The target is a bacterial diadenosine tetraphosphate (Ap4A) hydrolase.

Target sequence: MAQHPNPCEICARIEKIKAGTDAGFLAELPTGYAVLGDSQFFRGYTVFLCKKPAPDLEDLPPEFRFQFLREMSLVSAAVSKVIKPQKMNVESLGNMVPHLHFHLFPRRLSESEPTKPVWLCAPQGEEAEKWAFDAARDGELISQIRAEIAQVMR

Starting binder sequence: MTPRQRRVQQIIREVAEVAAEMAFRRGPGSSVTVVVNVPDYADDDDDPPWYPVPIIIDVPRPQ

This is the structural model for those sequences.
Amino acid sequence: MAQHPNPCEICARIEKIKAGTDAGFLAELPTGYAVLGDSQFFRGYTVFLCKKPAPDLEDLPPEFRFQFLREMSLVSAAVSKVIKPQKMNVESLGNMVPHLHFHLFPRRLSESEPTKPVWLCAPQGEEAEKWAFDAARDGELISQIRAEIAQVMR
Amino acid sequence: MTPRQRRVQQIIREVAEVAAEMAFRRGPGSSVTVVVNVPDYADDDDDPPWYPVPIIIDVPRPQ
């Protein structure tokens, strides 16, 4: 069943999506699920979760892997159209959570530290909680990204 | 080259292709950075260490 330690945060998020209880859900694509990230410090931060619980890209069947990368790029395009960031930082490191996923961080020059990597400038502790995803605040963003994903999937 | 090294090279090519498409779709003056974990393919060991590898595509502004 699972190819990684249990519990897995990605598997847990997918279970919420399947149950219809994930307020940050954006779309299901053939190889993955697009969701808003738990923090919106980088507004529009999105995660593309792989449907297969493989730890690395090498572990995916080649046709599925290429489709997964393609679908990630389409989600990035949709987020970019809504957010219009200066740069997209796309990361799949998996060092702490070995279930394959991509982080899509929209970066803007208006940030306090726009030249620093995400892991060096993201807020911590109580400040991080100010940016936690909020379904009421972020509902318009969700609607806009959902519409753009549907458009790029055409 | 080992079969694993060939697979890793193919993965890097696929990521670079997708990164380029993302960058060019966004147009001149845009930038995309994609970071993936890959094994050190200069190391021909059976179990090489894995490193984060940034693939950076900058689309220059016309002048």
């Amino acid at each position: 069943m699972a190819q990684h330690p249990n519990p897995c945060e990605i598997c847990a998020r997918i279970e919420k999506i399947k149950a219809g209880t994930d307020a940050g859900f954006l779309a299901e694509l053939p190889t993955g699920y697009a969701v808003l990230g738990d923090s919106q410090f980088f507004r529009g931060y999105t995660v593309f979760l792989c449907k297969k619980p493989a730890p690395d890209l090498e572990d995916l069947p080649p046709e599925f892997r290429f489709q997964f990368l393609r679908e990630m790029s389409l989600v990035s395009a949709a987020v970019s159209k809504v957010i219009k960031p200066q740069k997209m930082n796309v990361e799949s490191l998996g060092n702490m959570v070995p279930h394959l996923h991509f982080h899509l961080f929209p970066r803007r020059l208006s940030e306090s530290e726009p030249t620093k990597p995400v892991w060096l400038c993201a807020p911590q502790g109580e400040e991080a909680e100010k940016w936690a995803f909020d379904a009421a605040r972020d509902g318009e963003l969700i609607s806009q990204i959902r519409a753009e994903i549907a458009q790029v999937m055409r | 080259m080992t079969p694993r090294q060939r697979r890793v090279q193919q993965i890097i090519r696929e990521v670079a292709e997708v990164a380029a498409e993302m960058a060019f779709r966004r147009g001149p003056g845009s930038s995309v950075t994609v970071v993936v974990n890959v094994p050190d393919y200069a190391d021909d060991d059976d179990d090489p260490p894995w490193y984060p590898v940034p693939i950076i595509i900058d689309v220059p502004r016309p002048q």

Every structure and binding outcome here comes from computation, and none has been measured.

## Variant 1: M22L

The M22L variant probably binds less strongly than the starting design, our first incumbent. M22, on the binder's helix, rests against target M72 and S73. Leucine is also hydrophobic, but shorter and branched, so it may fit that surface less well. Its placement is too uncertain to confirm this.

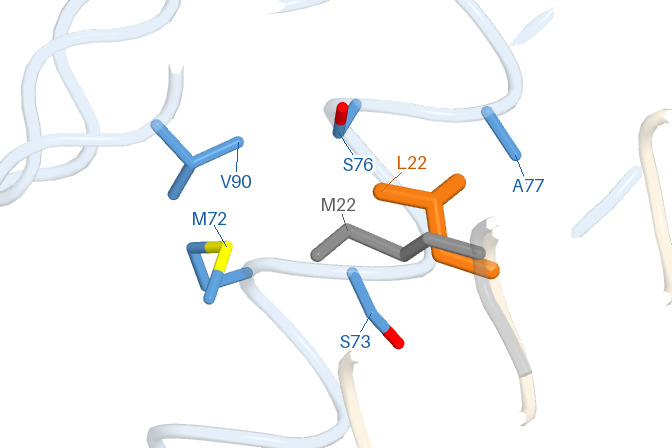
M22L near target M72 and S73, with the old side chain in gray, the new one in orange and target residues in blue. Dashes in these pictures mark polar contacts in a single prediction; a bond that most other predictions lack is treated as absent in the text.

## Variant 2: V34Q

Predicted affinity after V34Q stands below the incumbent's. V34 lies on the binder's first strand, which pairs with a target strand, and its side chain meets target V90. The variant cannot be placed reliably, but a longer, polar side chain plausibly suits this nonpolar spot poorly.

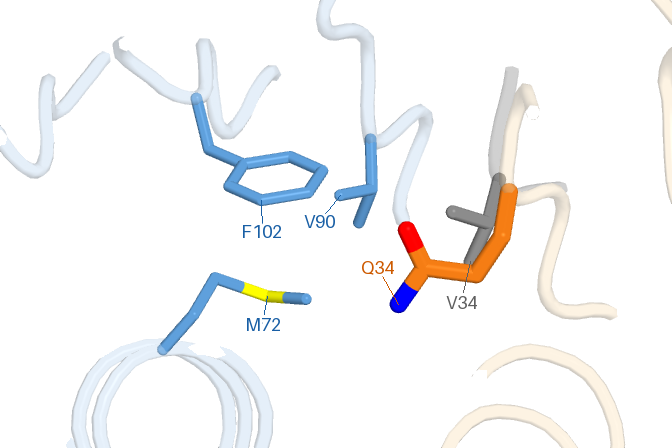
V34Q near target M72, V90 and F102, overlaid on the earlier design's pose.

## Variant 3: R7Q/E21K

Following R7Q/E21K, predicted binding is greatly reduced. Both helix residues form salt bridges in the incumbent, R7 with target E58 and E21 with target R70. Glutamine removes one charge and lysine reverses the other. No dependable pose emerges, and either edit could be responsible.

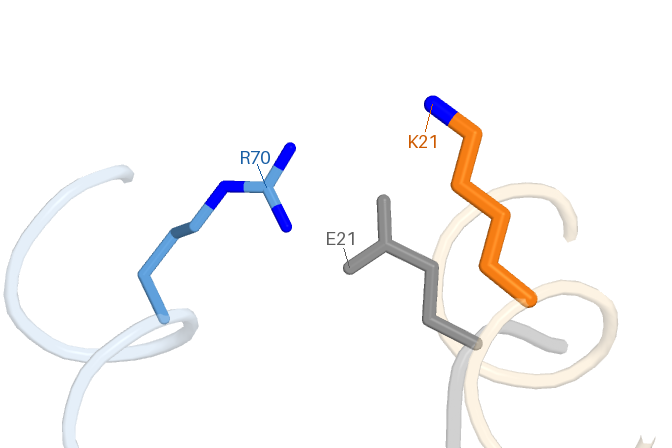
E21K beside target R70, overlaid on the earlier design's pose.

## Variant 4: E14M/V32A

The E14M/V32A variant shows poorer predicted binding. E14, on the helix, pairs with target R65 and leans on target F66, while strand residue V32 only grazes target M88. Methionine cannot make the salt bridge, a likely cost, but the pose is uncertain and V32A may contribute.

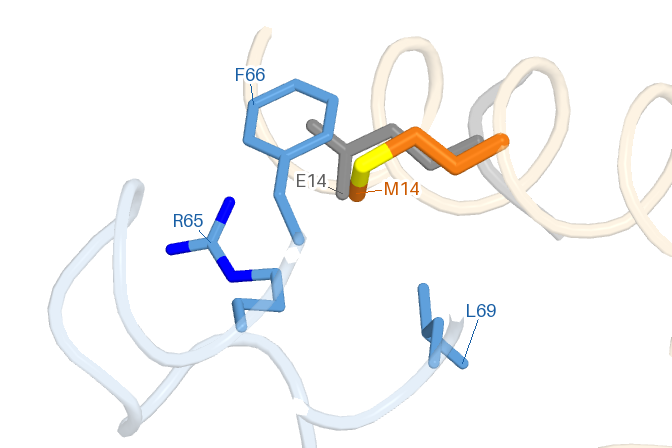
E14M near target R65, F66 and L69.

## Variant 5: N37T

The N37T mutant is expected to bind more avidly than the incumbent. Threonine keeps this strand position's backbone hydrogen bond with target S92 and its packing against target L93, while giving up asparagine's hydrogen bonds to target N95 and the L93 backbone. Those contacts do not explain a gain, though threonine's preference for strands might. N37T is carried forward.

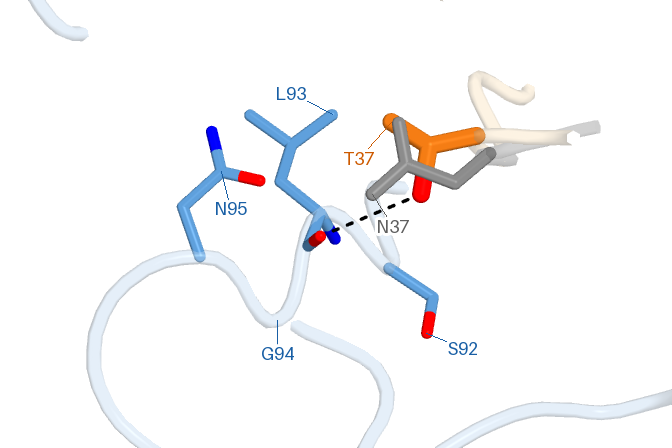
N37T beside target S92, L93 and N95.

## Variant 6: R4M

The binder with R4M is predicted to underperform the incumbent by a wide margin. R4, near the start of the helix, lies against target E58 and forms a salt bridge with it. Methionine keeps much of the length but loses the charge, which may be why no convincing complex forms in the model.

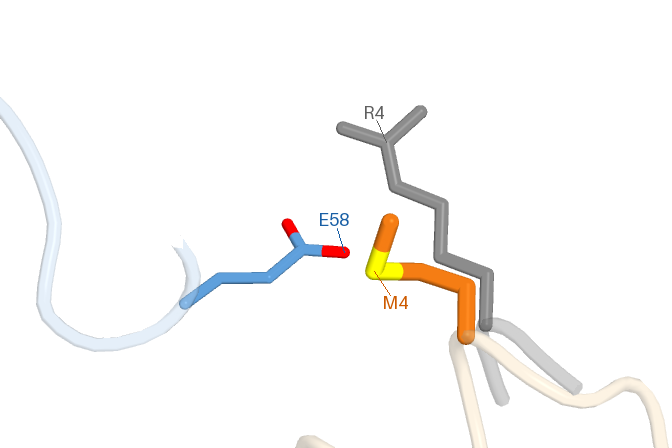
R4M beside target E58, overlaid on the earlier design's pose.

## Variant 7: R25Y/S31V

The R25Y/S31V variant probably binds far less strongly. R25, on the helix, just brushes target S73, L74 and A77. S31, on the strand, contacts target K87 and makes a backbone hydrogen bond with target M88. Both replacements are more hydrophobic, but with no trustworthy pose the cause stays open.

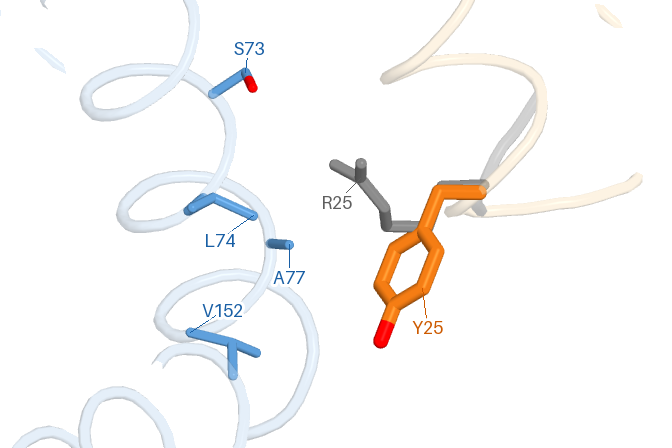
R25Y near target S73, L74 and A77, overlaid on the earlier design's pose.

## Variant 8: V35I/Y51R

Predicted affinity after V35I/Y51R stands above the incumbent's. I35 preserves the backbone pairing with target V90 and S92, and the larger side chain adds packing against target L93. Position 51, on the second strand, has no persistent target contact before or after.

Elsewhere, binder Y41 now lies against target E58 and hydrogen-bonds to it, while binder R4 loses its salt bridge there and binder R26 its bond to the target Q86 backbone. Neither edit can take sole credit, and both are kept.

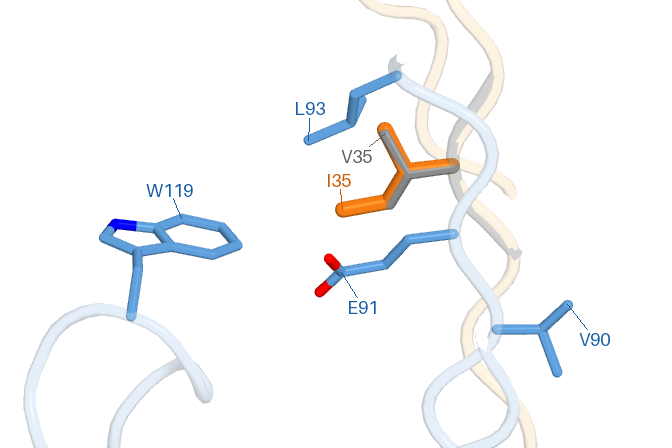
V35I near target V90, E91 and L93.

## Variant 9: E14S

Following E14S, predicted binding is sharply reduced. Serine loses the salt bridge with target R65 and only skims target F66 and L69. Further along the helix, binder E17 loses contact with target F66 and binder V18 with target R70, although binder R26 regains its bond to target Q86. Glutamate seems to supply both the charge and the reach this site needs.

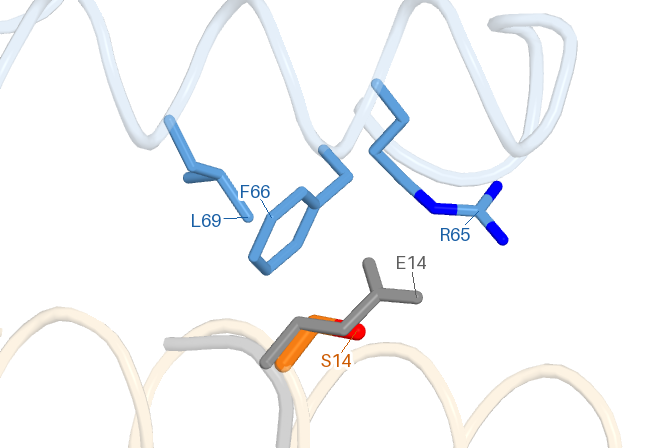
E14S near target R65, F66 and L69.

## Variant 10: A20V/V36I

The A20V/V36I variant shows poorer predicted binding. Helix position 20 makes no lasting target contact either way, and I36, on the strand, sits against target L57 and F102 as valine does. Other binder contacts shift: R4 replaces Y41 at target E58, M22 reaches target S76, and S31 leaves target K87. This exchange does not clearly explain the loss.

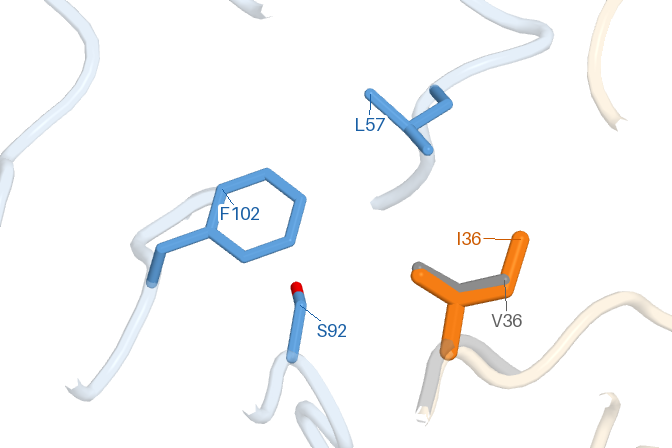
V36I near target L57, S92 and F102.

## Variant 11: Q9R/V36I

The Q9R/V36I mutant should bind about as well as the incumbent, which stays in place. Helix position 9 has no steady target contact with either residue, and I36 again meets target L57 and F102. Isoleucine therefore looks tolerable, casting suspicion on A20V in the previous variant, although Q9R could be masking a cost.

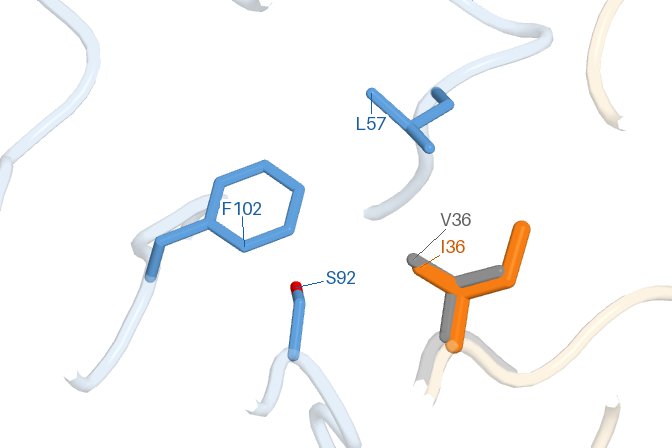
V36I beside target L57 and F102.

## Variant 12: E14V/V32I

The binder with E14V/V32I is predicted to fall far short of the incumbent, and its pose is unresolved. Valine cannot replace the bridge from E14 to target R65, whereas V32 makes only glancing contact with target K87 and M88. Methionine, serine and valine at position 14 all accompany losses, consistent with a need for the acid, though only serine is tested alone.

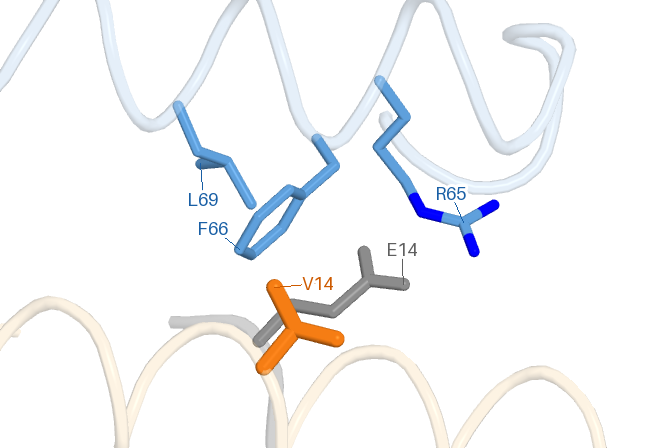
E14V near target R65 and F66, overlaid on the earlier design's pose.

## Variant 13: M22L/S30N

The M22L/S30N variant probably binds much less strongly. Leucine again replaces the methionine lying against target M72 and S73, and again the model finds no reliable placement. Strand residue S30 has no persistent target contact. The earlier result makes M22L a likely contributor, without clearing S30N.

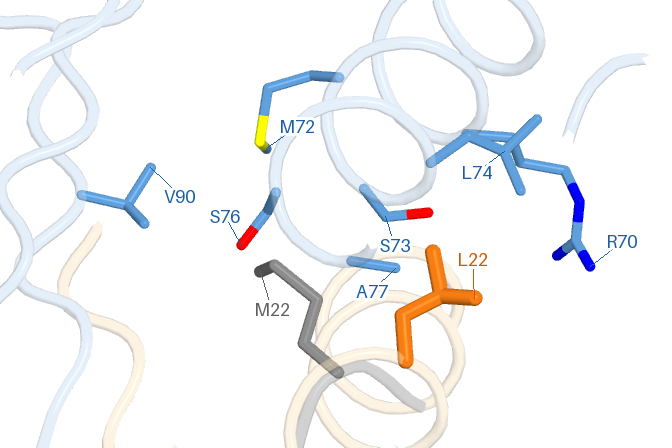
M22L near target M72 and S73, overlaid on the earlier design's pose.

## Variant 14: I11R

Predicted affinity after I11R stands far below the incumbent's. I11, on the helix, nestles among target L57, E58 and R65. Arginine could in principle pair with E58, but it also puts a long, positive side chain beside R65 in place of compact hydrophobic packing. That explanation is tentative, since the pose is uncertain.

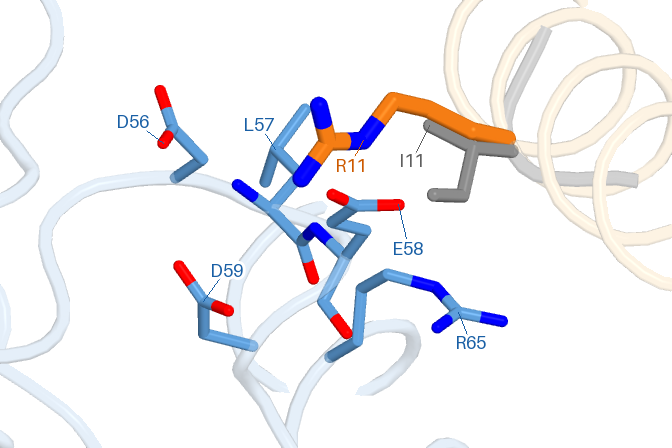
I11R near target L57, E58 and R65, overlaid on the earlier design's pose.

## Variant 15: I35T

Following I35T, predicted binding is essentially unaltered, and the incumbent keeps I35. Threonine retains the backbone bonds with target V90 and S92 but loses the packing against target L93. That packing seems dispensable, so it is a doubtful explanation for the gain with V35I/Y51R.

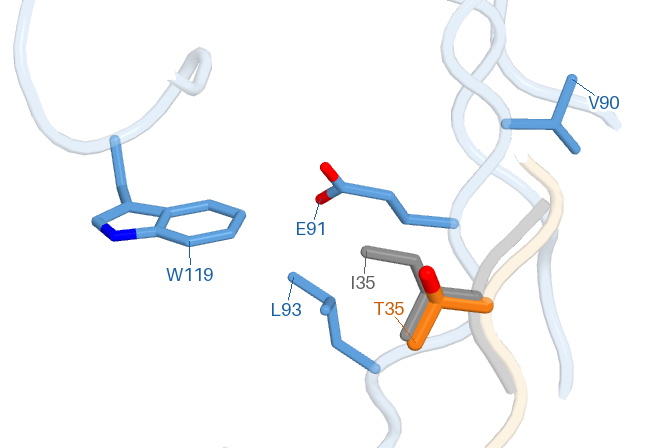
I35T near target V90, E91 and L93.

## Variant 16: Q9R/W50M

The Q9R/W50M variant shows better predicted binding. R9 makes no lasting target contact. On the second strand, W50 rests against target D56, which methionine only grazes, and elsewhere binder R26 recovers its hydrogen bond to the target Q86 backbone. That bond also returns with E14S, so it hardly explains the gain by itself. The earlier neutral result with Q9R/V36I hints at W50M without isolating it. Both edits are carried forward.

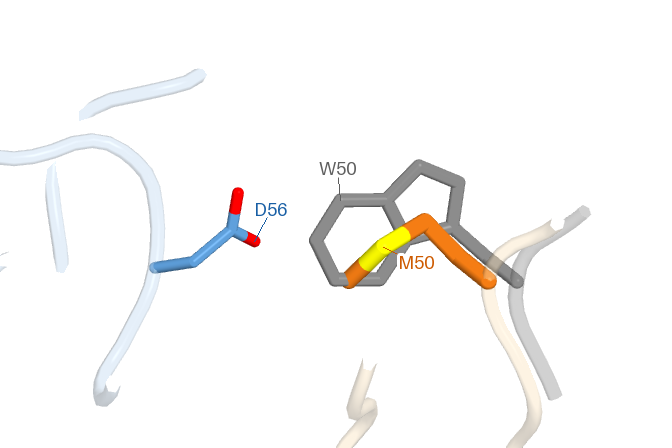
W50M beside target D56.

## Variant 17: R26E/V36G

The R26E/V36G mutant is expected to bind far less avidly than the incumbent. R26, on the helix, hydrogen-bonds to target S80 and the backbone of P85 and Q86, and lies against M88. Glutamate cannot donate those bonds. Glycine removes the side chain that meets target L57 and F102, and may loosen the strand. Either could account for the lack of a convincing pose.

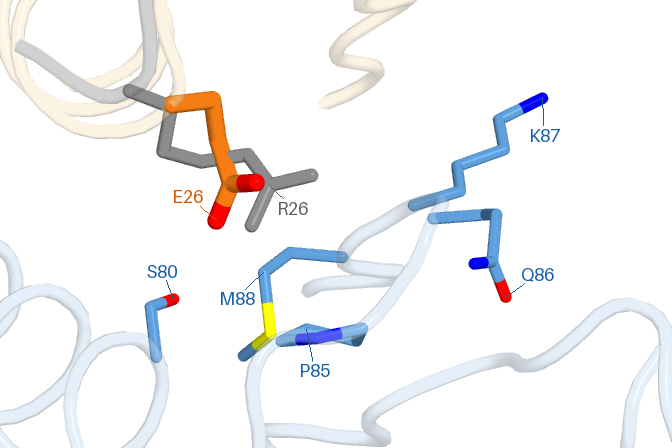
R26E near target S80, P85, Q86 and M88, overlaid on the earlier design's pose.

## Variant 18: V15S/S31D

The binder with V15S/S31D is predicted to underperform the incumbent badly. On the helix, serine keeps little of valine's contact with target L69. D31 gains a salt bridge with target K87, but the strand pairing frays: binder positions 31 and 33 lose their backbone bonds to target M88. Binder T37 trades its backbone pairing with target S92 for a side-chain bond and loses its hydrogen bond to target L93. The new salt bridge apparently cannot offset these losses.

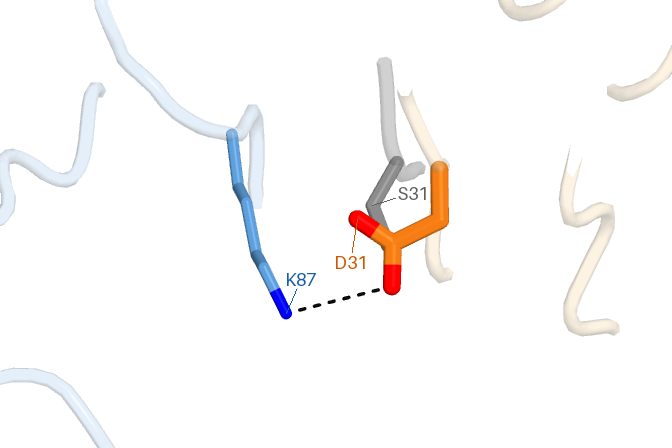
S31D beside target K87.

## Variant 19: V15A/E17R

The V15A/E17R variant probably binds far less strongly. Alanine scarcely reaches target L69. R17, also on the helix, still lies against target F66 but brings a positive charge close to target R70. On the strand, binder S31 loses its backbone bond with target M88 and binder I35 its packing against target L93. Lost packing and repulsion may both contribute.

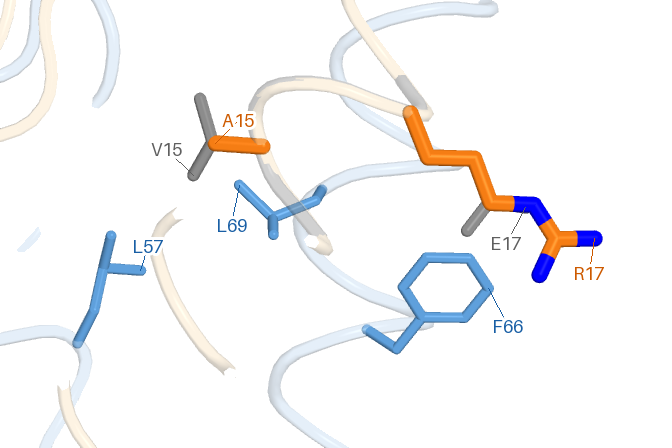
V15A and E17R near target L57, F66 and L69.

## The resulting design

The best design overall is variant 16, which carries Q9R/V35I/N37T/W50M/Y51R. It is predicted to bind far better than the start, with a confidently modelled interface.

Final binder sequence: MTPRQRRVRQIIREVAEVAAEMAFRRGPGSSVTVIVTVPDYADDDDDPPMRPVPIIIDVPRPQ

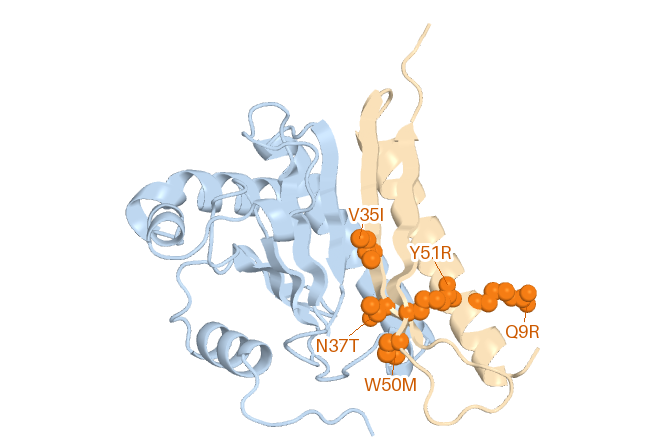
The whole final complex, with the target in pale blue, the binder in pale orange and side chains that differ from the start as orange spheres.

## What the target wants

The predictions favor a binder that pairs a strand with the target's backbone at M88, V90 and S92, using binder positions 31, 33, 35 and 37. Beta-branched residues suit most of this strand: valine at 34 against target V90, isoleucine or threonine at 35, valine or probably isoleucine at 36 against target L57 and F102, and threonine at 37 beside target L93.

Alongside it, they favor a helix with hydrophobic I11 against target L57, V15 and V18 against target L69, and unbranched M22 against target M72 and S73. Polar contacts flank this stripe. Binder E14 pairs with target R65, R26 donates hydrogen bonds around target S80, P85 and Q86, and R7 and Y41 engage target E58. Arginine at binder position 4 is also worth keeping, although its salt bridge comes and goes.

The predictions argue against removing the acid at binder position 14, arginine at 11, leucine at 22 and glutamine at 34. Less certainly, because the evidence comes from paired edits, they argue against shrinking binder V15 or V36, reversing the charge of binder R26, or placing positive charge near target R70.